The target is an ASCH domain-containing protein from Alphaproteobacteria.

Target sequence: MTVPPAATPCRALSIKQPWAHHIVCGRKDVENRSWNTAYRGTLLVHAARSTAEDPDLIRRLDLPLGGIVGAVDVVECVTDHPSPWFFGPIGWVLANPRPLPFTLCRGRLGLFTPDLTARQWETIAVALTAGAGAS

Starting nanobody, numbered sequentially along the chain: QVQLQESGGGLVQPGGSLRLSCAASGSIGRIKNMGWYRQAPGKQREPVAISKSSGSTNYAEPVKGRFTISRDNAQNKVYLQMNSLKPEDTAVYYCWLSLVGTSRPSWGQGTQVTVSS

Structure prediction before any mutation:
Amino acid sequence: MTVPPAATPCRALSIKQPWAHHIVCGRKDVENRSWNTAYRGTLLVHAARSTAEDPDLIRRLDLPLGGIVGAVDVVECVTDHPSPWFFGPIGWVLANPRPLPFTLCRGRLGLFTPDLTARQWETIAVALTAGAGAS
Amino acid sequence: QVQLQESGGGLVQPGGSLRLSCAASGSIGRIKNMGWYRQAPGKQREPVAISKSSGSTNYAEPVKGRFTISRDNAQNKVYLQMNSLKPEDTAVYYCWLSLVGTSRPSWGQGTQVTVSS
Repeated sequence: MTVPPAATPCRALSIKQPWAHHIVCGRKDVENRSWNTAYRGTLLVHAARSTAEDPDLIRRLDLPLGGIVGAVDVVECVTDHPSPWFFGPIGWVLANPRPLPFTLCRGRLGLFTPDLTARQWETIAVALTAGAGAS
Repeated sequence: QVQLQESGGGLVQPGGSLRLSCAASGSIGRIKNMGWYRQAPGKQREPVAISKSSGSTNYAEPVKGRFTISRDNAQNKVYLQMNSLKPEDTAVYYCWLSLVGTSRPSWGQGTQVTVSS
């Protein structure tokens, strides 16, 4: 058995609400992008700051903005998928959705490594370990 | 290379209808999937509908029941029938397609749809 000294940073993707919420709660199992990625495994879901998509729903559900809200696993990237959430052209197939403690951070375009403190990464790592046992 | 040209956009009152067309031309191989995206002022592009080569379709939640995608494989065209239009449907609408054996989609130049009273 090996116990890593600290969590290895995960990549994140910035996603507008309410779609970030739908991903974390397991309703939305495909993220549509115009670009492919070789990235697999744990993806942190970053909720963008914009409320433009559905300001009333975001307000009514008090959806978090401008930070990490959960995680999924990127299983594969496909050009076709039976999910009602697949619109293409590229579908990122997502699995194992789980909420994480909200962690305020700036988002960036594309895949990025969040600029977090060591303490924030430790909180995320603990939550990911607990979520992995629950899944 | 495939070129896509959208048409059928315009100004319409709320509750009205428009039918968008997208014609594919050029070196067209076998078309796999065809779809529509839209981009409202100040927003990112978002999906609207997809028509898959299997014949199945998917619709974004805001347009379900109001919009219908269809395709004419013989003429390499895709259509978007937009009924019960709302001001929030105002956007530039882009068609796209993918070919069998490729992963890079082709995109049209877009057509403006404006819904206002």

All structures and effects on binding described here are computed predictions, not laboratory measurements.

## Variant 1

K32→Q + N33→S + K52→L alters three polar binder residues. In CDR1, K32 hydrogen-bonds to target T79 and N33 to its backbone; in CDR2, K52 forms a salt bridge with target D80 and hydrogen-bonds to the H81 backbone. The resulting binder is predicted to grip the target far less firmly than the reference, here the starting nanobody. No reliable pose emerges. Leucine can make neither of K52's bonds, which may contribute.

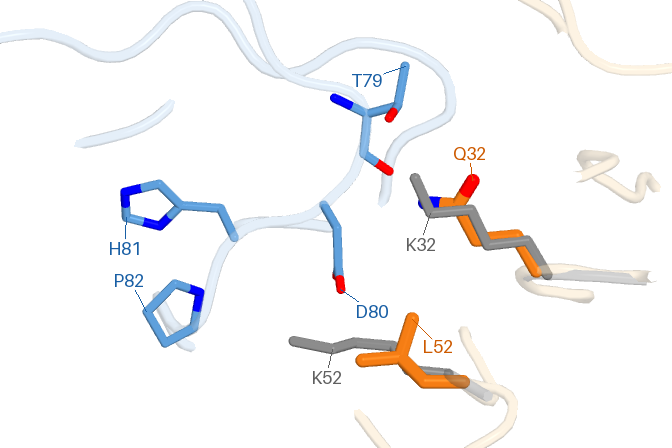
K52→L and K32→Q overlaid on the reference near target T79, D80, H81 and P82, with old side chains gray, new ones orange and target residues blue. Throughout, dashed lines are the polar contacts of just the one model drawn; a bond that most other predictions lack is treated as absent in the text.

## Variant 2

K32→H + N33→F + N58→D + Y59→I changes the CDR1 pair bonded to target T79 and two CDR2 residues. N58 hydrogen-bonds to the target backbone at S83 and F86 and rests against P84 and F87, while Y59 grazes F87. The complex is expected to form far less readily, and its geometry is uncertain. Aspartate cannot donate hydrogen bonds to backbone carbonyls, one possible cause among several.

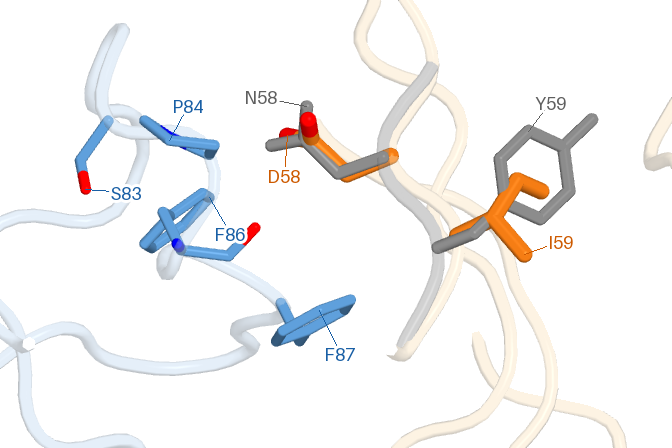
N58→D and Y59→I overlaid on the reference beside target S83, P84, F86 and F87.

## Variant 3

N58→M + P105→N replaces the asparagine bonded to the target's S83 and F86 backbone and a CDR3 proline lying against target P89. Taken together, the mutations appear to strongly disfavor binding in the prediction. The binder has no dependable placement. Lost hydrogen bonding at 58 or a more flexible CDR3 could be responsible.

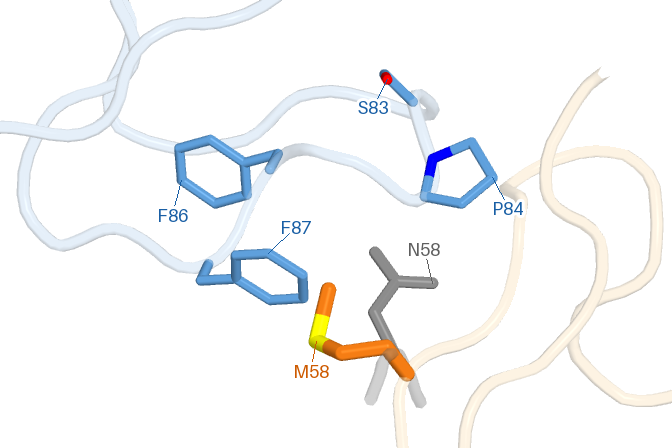
N58→M with target S83, P84, F86 and F87.

## Variant 4

K52→V + N58→I + Y59→M makes three CDR2 positions aliphatic. The old residues bond to the target's D80 side chain and nearby backbone or, for Y59, brush F87. The variant behaves as a severely compromised binder in the model, without a settled pose. Hydrophobic contact probably cannot replace the polar bonds to this target loop.

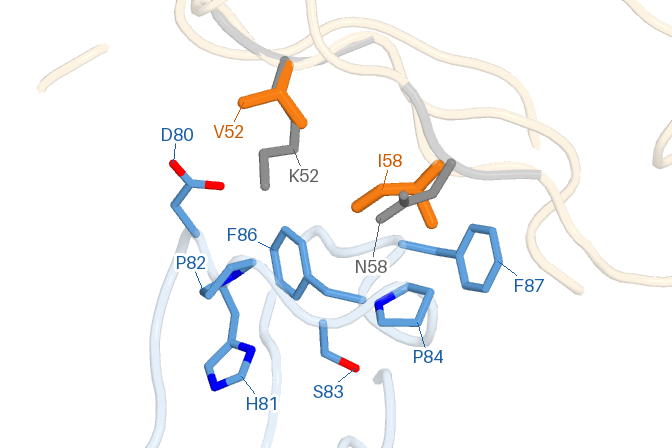
N58→I and K52→V overlaid on the reference along target D80 to P84, F86 and F87.

## Variant 5

N33→G + K52→R + W96→R changes the binder's links to target T79, D80 and H81, along with a CDR3 tryptophan covering target G88 and P89. The predicted complex is much looser than with the reference, and the new contacts cannot be assigned. Arginine preserves the charge at 52, so that charge apparently cannot hold the interface with N33 and W96 gone.

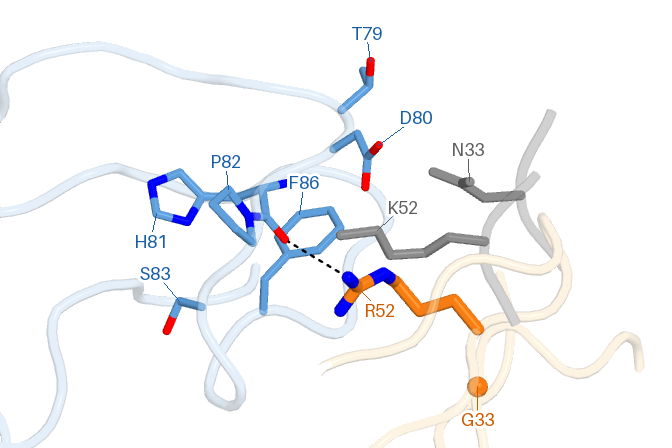
K52→R and N33→G near target T79, D80, H81 and F86.

## Variant 6

S103→N + P105→N is confined to CDR3, where S103 lightly contacts target T79 and I90, and P105 sits against target P89. The computed effect on binding is strongly unfavorable, with no trustworthy pose. The proline's packing and rigidity are the more plausible loss, although neither mutation is tested alone.

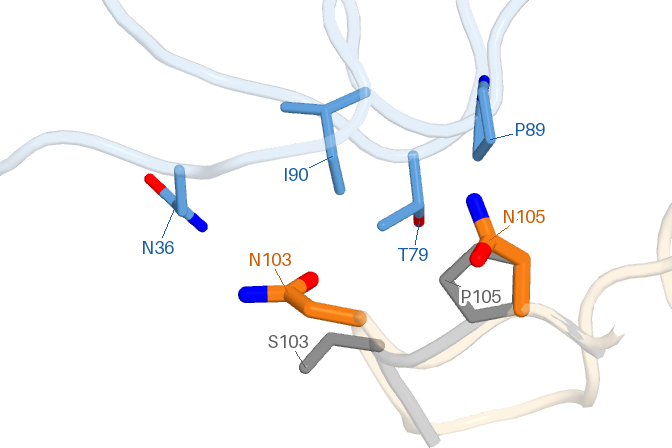
S103→N and P105→N overlaid on the reference near target N36, T79, P89 and I90.

## Variant 7

G29→S + K32→Y changes two CDR1 residues: G29 has no lasting target contact, and K32 hydrogen-bonds to target T79. This yields a binder predicted to hold the target much less firmly. Its position is unresolved. An aromatic ring may fit poorly beside T79, or the loop may need glycine's conformational freedom.

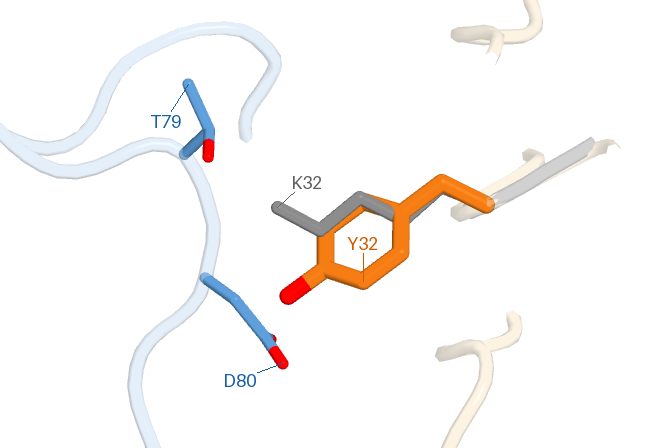
K32→Y overlaid on the reference beside target T79 and D80.

## Variant 8

N33→Q + I50→L + K52→P + N58→D replaces three binder residues bonded to the target loop between T79 and F86, plus I50, which lies against target F86 and F87. Association is expected to occur far less readily, and no convincing arrangement is found. Proline removes the salt bridge at 52 and may distort CDR2, obscuring any effect of the conservative change at 50.

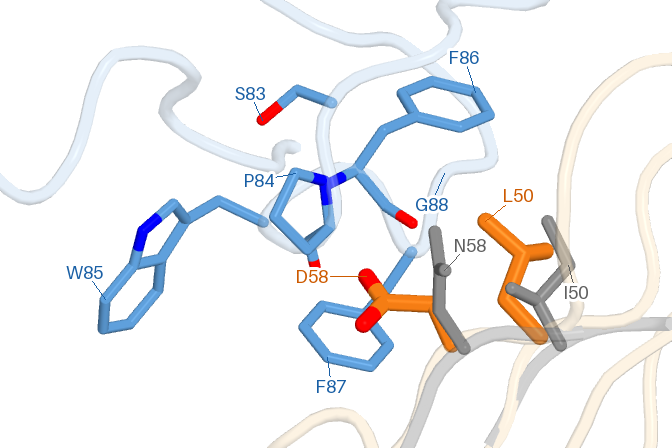
N58→D and I50→L overlaid on the reference along target S83 to G88.

## Variant 9

K52→Y + N58→V + W96→M + P105→T alters both the CDR2 bonds to the target's D80–F86 stretch and the CDR3 packing around target P89. As a set, these mutations appear in the model to weigh heavily against binding. The pose is indeterminate, perhaps because polar and nonpolar anchors are disturbed at once.

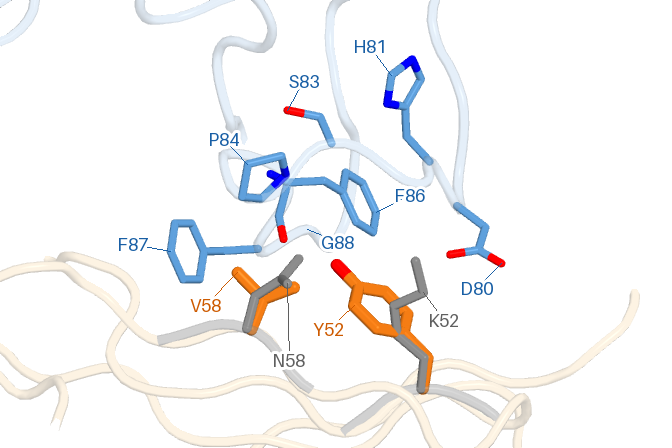
K52→Y and N58→V overlaid on the reference near target D80, H81, S83, P84, F86 and F87.

## Variant 10

I50→S + Y59→F + W96→V shrinks three binder side chains. I50 contacts target F86 and F87, Y59 skims F87, and W96 covers target G88 and P89. The variant is modelled as a greatly weakened binder with no well-defined pose. Serine and valine probably leave this largely nonpolar target surface poorly covered.

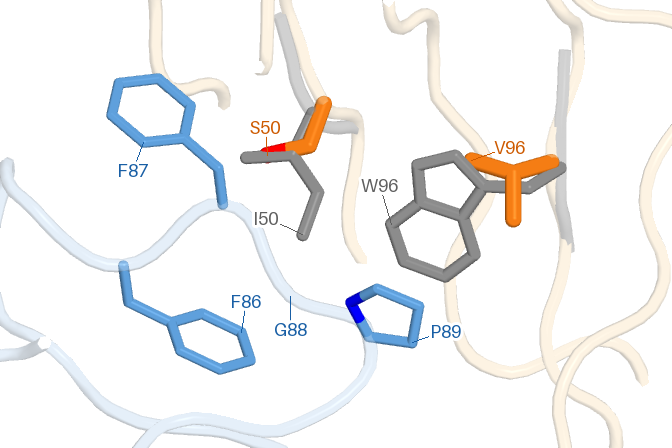
W96→V and I50→S overlaid on the reference beside target F86, F87, G88 and P89.

## Variant 11

N33→H + K52→Y + N58→S replaces the binder side chains that hydrogen-bond to the target backbone at T79, H81, S83 and F86. The complex is likely far looser, according to the prediction, and its contacts remain unknown. All three replacements can donate hydrogen bonds, suggesting that reach, geometry or the lost charge at 52 also matters.

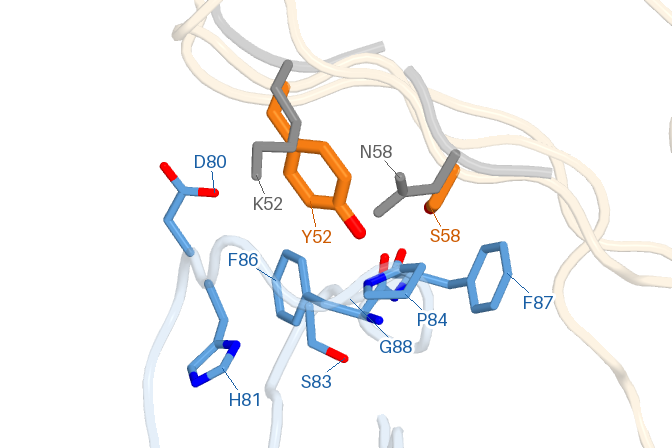
K52→Y and N58→S overlaid on the reference near target D80, H81, S83, P84 and F86.

## Variant 12

K32→F + I50→L + N58→S + P105→H spans all three CDRs, changing residues that contact target T79, the S83–F87 stretch and P89. The predicted effect is again highly unfavorable, so the starting nanobody remains the reference. No credible pose is obtained. Phenylalanine cannot keep the hydrogen bond to T79, and serine may be too short at 58.

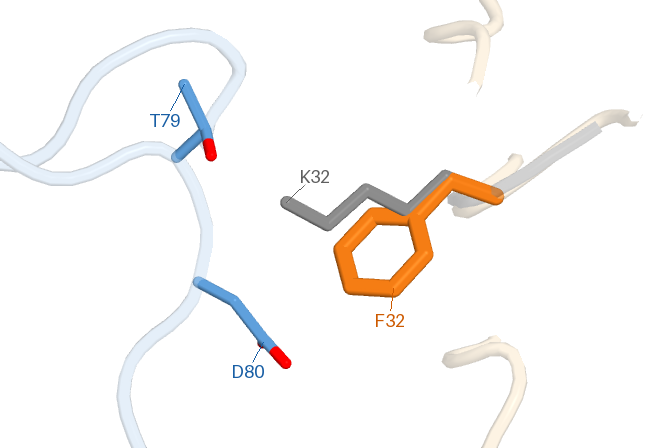
K32→F overlaid on the reference beside target T79 and D80.

## Variant 13

I50→M + N58→R lengthens two CDR2 side chains. I50 packs against target F86 and F87, and N58 bonds to the target backbone at S83 and F86. The resulting binder is predicted to grip the target far more firmly and becomes the reference.

M50 retains both phenylalanine contacts, while R58 hydrogen-bonds to the target's P84 backbone and lies along F87. Elsewhere, binder N33 gains a hydrogen bond to target D80, binder Q44 meets target L109, and binder P105 meets target I90. Flexible methionine may fit the rings better, and arginine combines a long packing surface with hydrogen-bond donors. Their separate contributions are unknown.

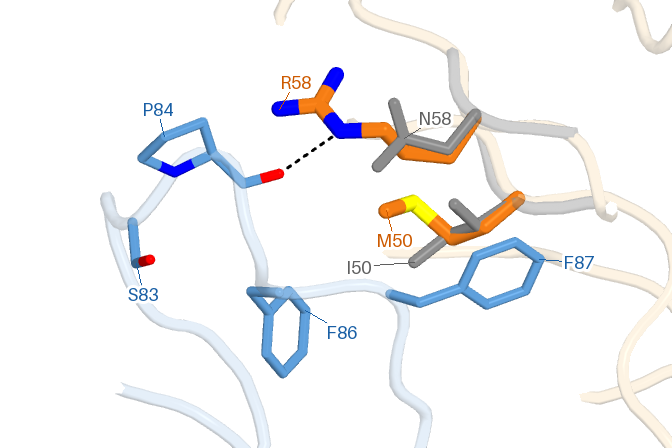
N58→R and I50→M beside target S83, P84, F86 and F87, with the earlier binder overlaid on the new pose.

## Variant 14

K32→E + S98→T + S103→R changes CDR1 and CDR3. In the current reference, K32 rests against target D80 and forms a salt bridge with it. S98 grazes target T79, and S103 grazes target N36, T79 and I90. The complex is expected to form more readily, and all three mutations carry forward.

E32 hydrogen-bonds to T79 and packs against T79 and D80, while T98 also presses on T79. R103 bonds through its own backbone to N36 and also bonds to the target's C77 backbone, and binder K52 gains contact with target F86. These additions apparently outweigh the lost salt bridge and two like-charge pairings: E32 near target D80 and R103 near target R40.

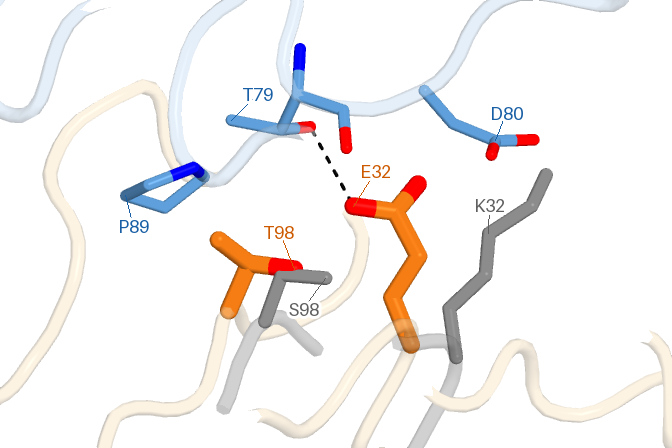
K32→E and S98→T with target T79, D80 and P89.

## Variant 15

S56→T + Y59→F + T102→G + R104→D alters the binder's periphery. S56 and R104 have no persistent target contact, Y59 brushes target F87, and T102 brushes target T79. Together, the mutations appear to favor binding in the prediction, and this variant becomes the reference.

T56 stays clear of the target, F59 and G102 keep their marginal contacts, and D104 just reaches target N36. Binder R58 gains a hydrogen bond to the target's F86 backbone. That bond may help, but the mutated residues' own contacts do not explain the gain.

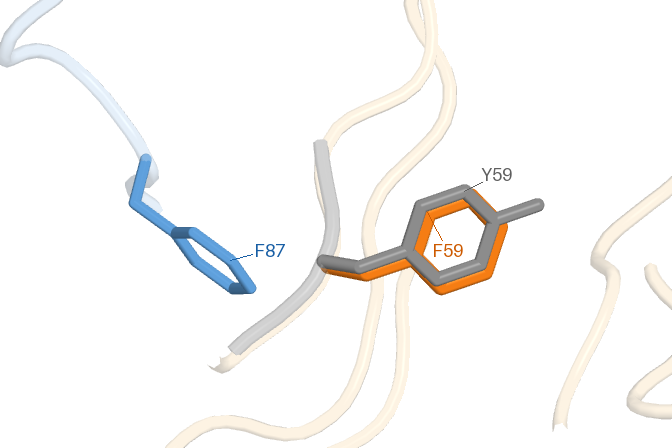
Y59→F beside target F87.

## Variant 16

R58→K + T98→H + D104→E revisits three binder positions. R58 packs against target P84 and F87 and bonds to the F86 backbone, T98 contacts target T79 and P89, and D104 skims target N36. The variant behaves as a weaker binder in the model and is not kept.

K58 bonds to the backbone of S83 and F86 and still contacts F87, but loses P84. H98 keeps threonine's contacts and adds a bond to the P89 backbone, while E104 remains marginal. Binder E32 loses its packing against target T79 and D80, as does binder W96 against target G88. The lost packing may cost more than the added hydrogen bonds return.

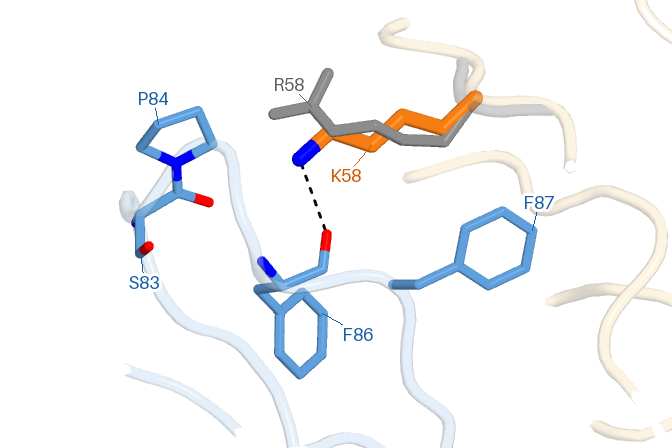
R58→K with target S83, P84, F86 and F87.

## Final design and target preferences

Variant 15 is the best design overall and is predicted to bind far better than the starting nanobody, with a confidently modelled interface. It carries K32→E + I50→M + S56→T + N58→R + Y59→F + S98→T + T102→G + S103→R + R104→D.

Final sequence: QVQLQESGGGLVQPGGSLRLSCAASGSIGRIENMGWYRQAPGKQREPVAMSKSSGTTRFAEPVKGRFTISRDNAQNKVYLQMNSLKPEDTAVYYCWLTLVGGRDPSWGQGTQVTVSS

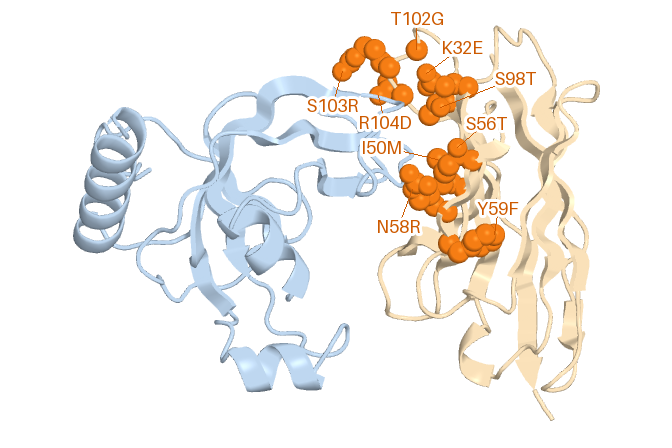
The final complex, with the target pale blue, the binder pale orange and side chains that differ from the start as orange spheres.

The predictions favor a binder that follows the target loop from T79 to P89. At its polar end, target T79, D80 and H81 are met by hydrogen-bonding side chains at binder positions 32 and 33 and a salt-bridging lysine at 52. Position 32 need not be positive, since glutamate is accommodated. Target P84, F86 and F87 favor long side chains: nonpolar methionine at 50, and arginine at 58, which both packs and bonds to the backbone. Around target G88, P89 and I90, the favored surface comprises the rings of binder Y37, W96, P105 and W107, with a compact threonine at 98.

The predictions argue against aromatic residues at 32, purely hydrophobic or acidic residues at 58, small residues at 50, and replacing N33, K52, W96 or P105. Because every variant combines mutations, these preferences are inferred from groups of changes rather than established for single positions.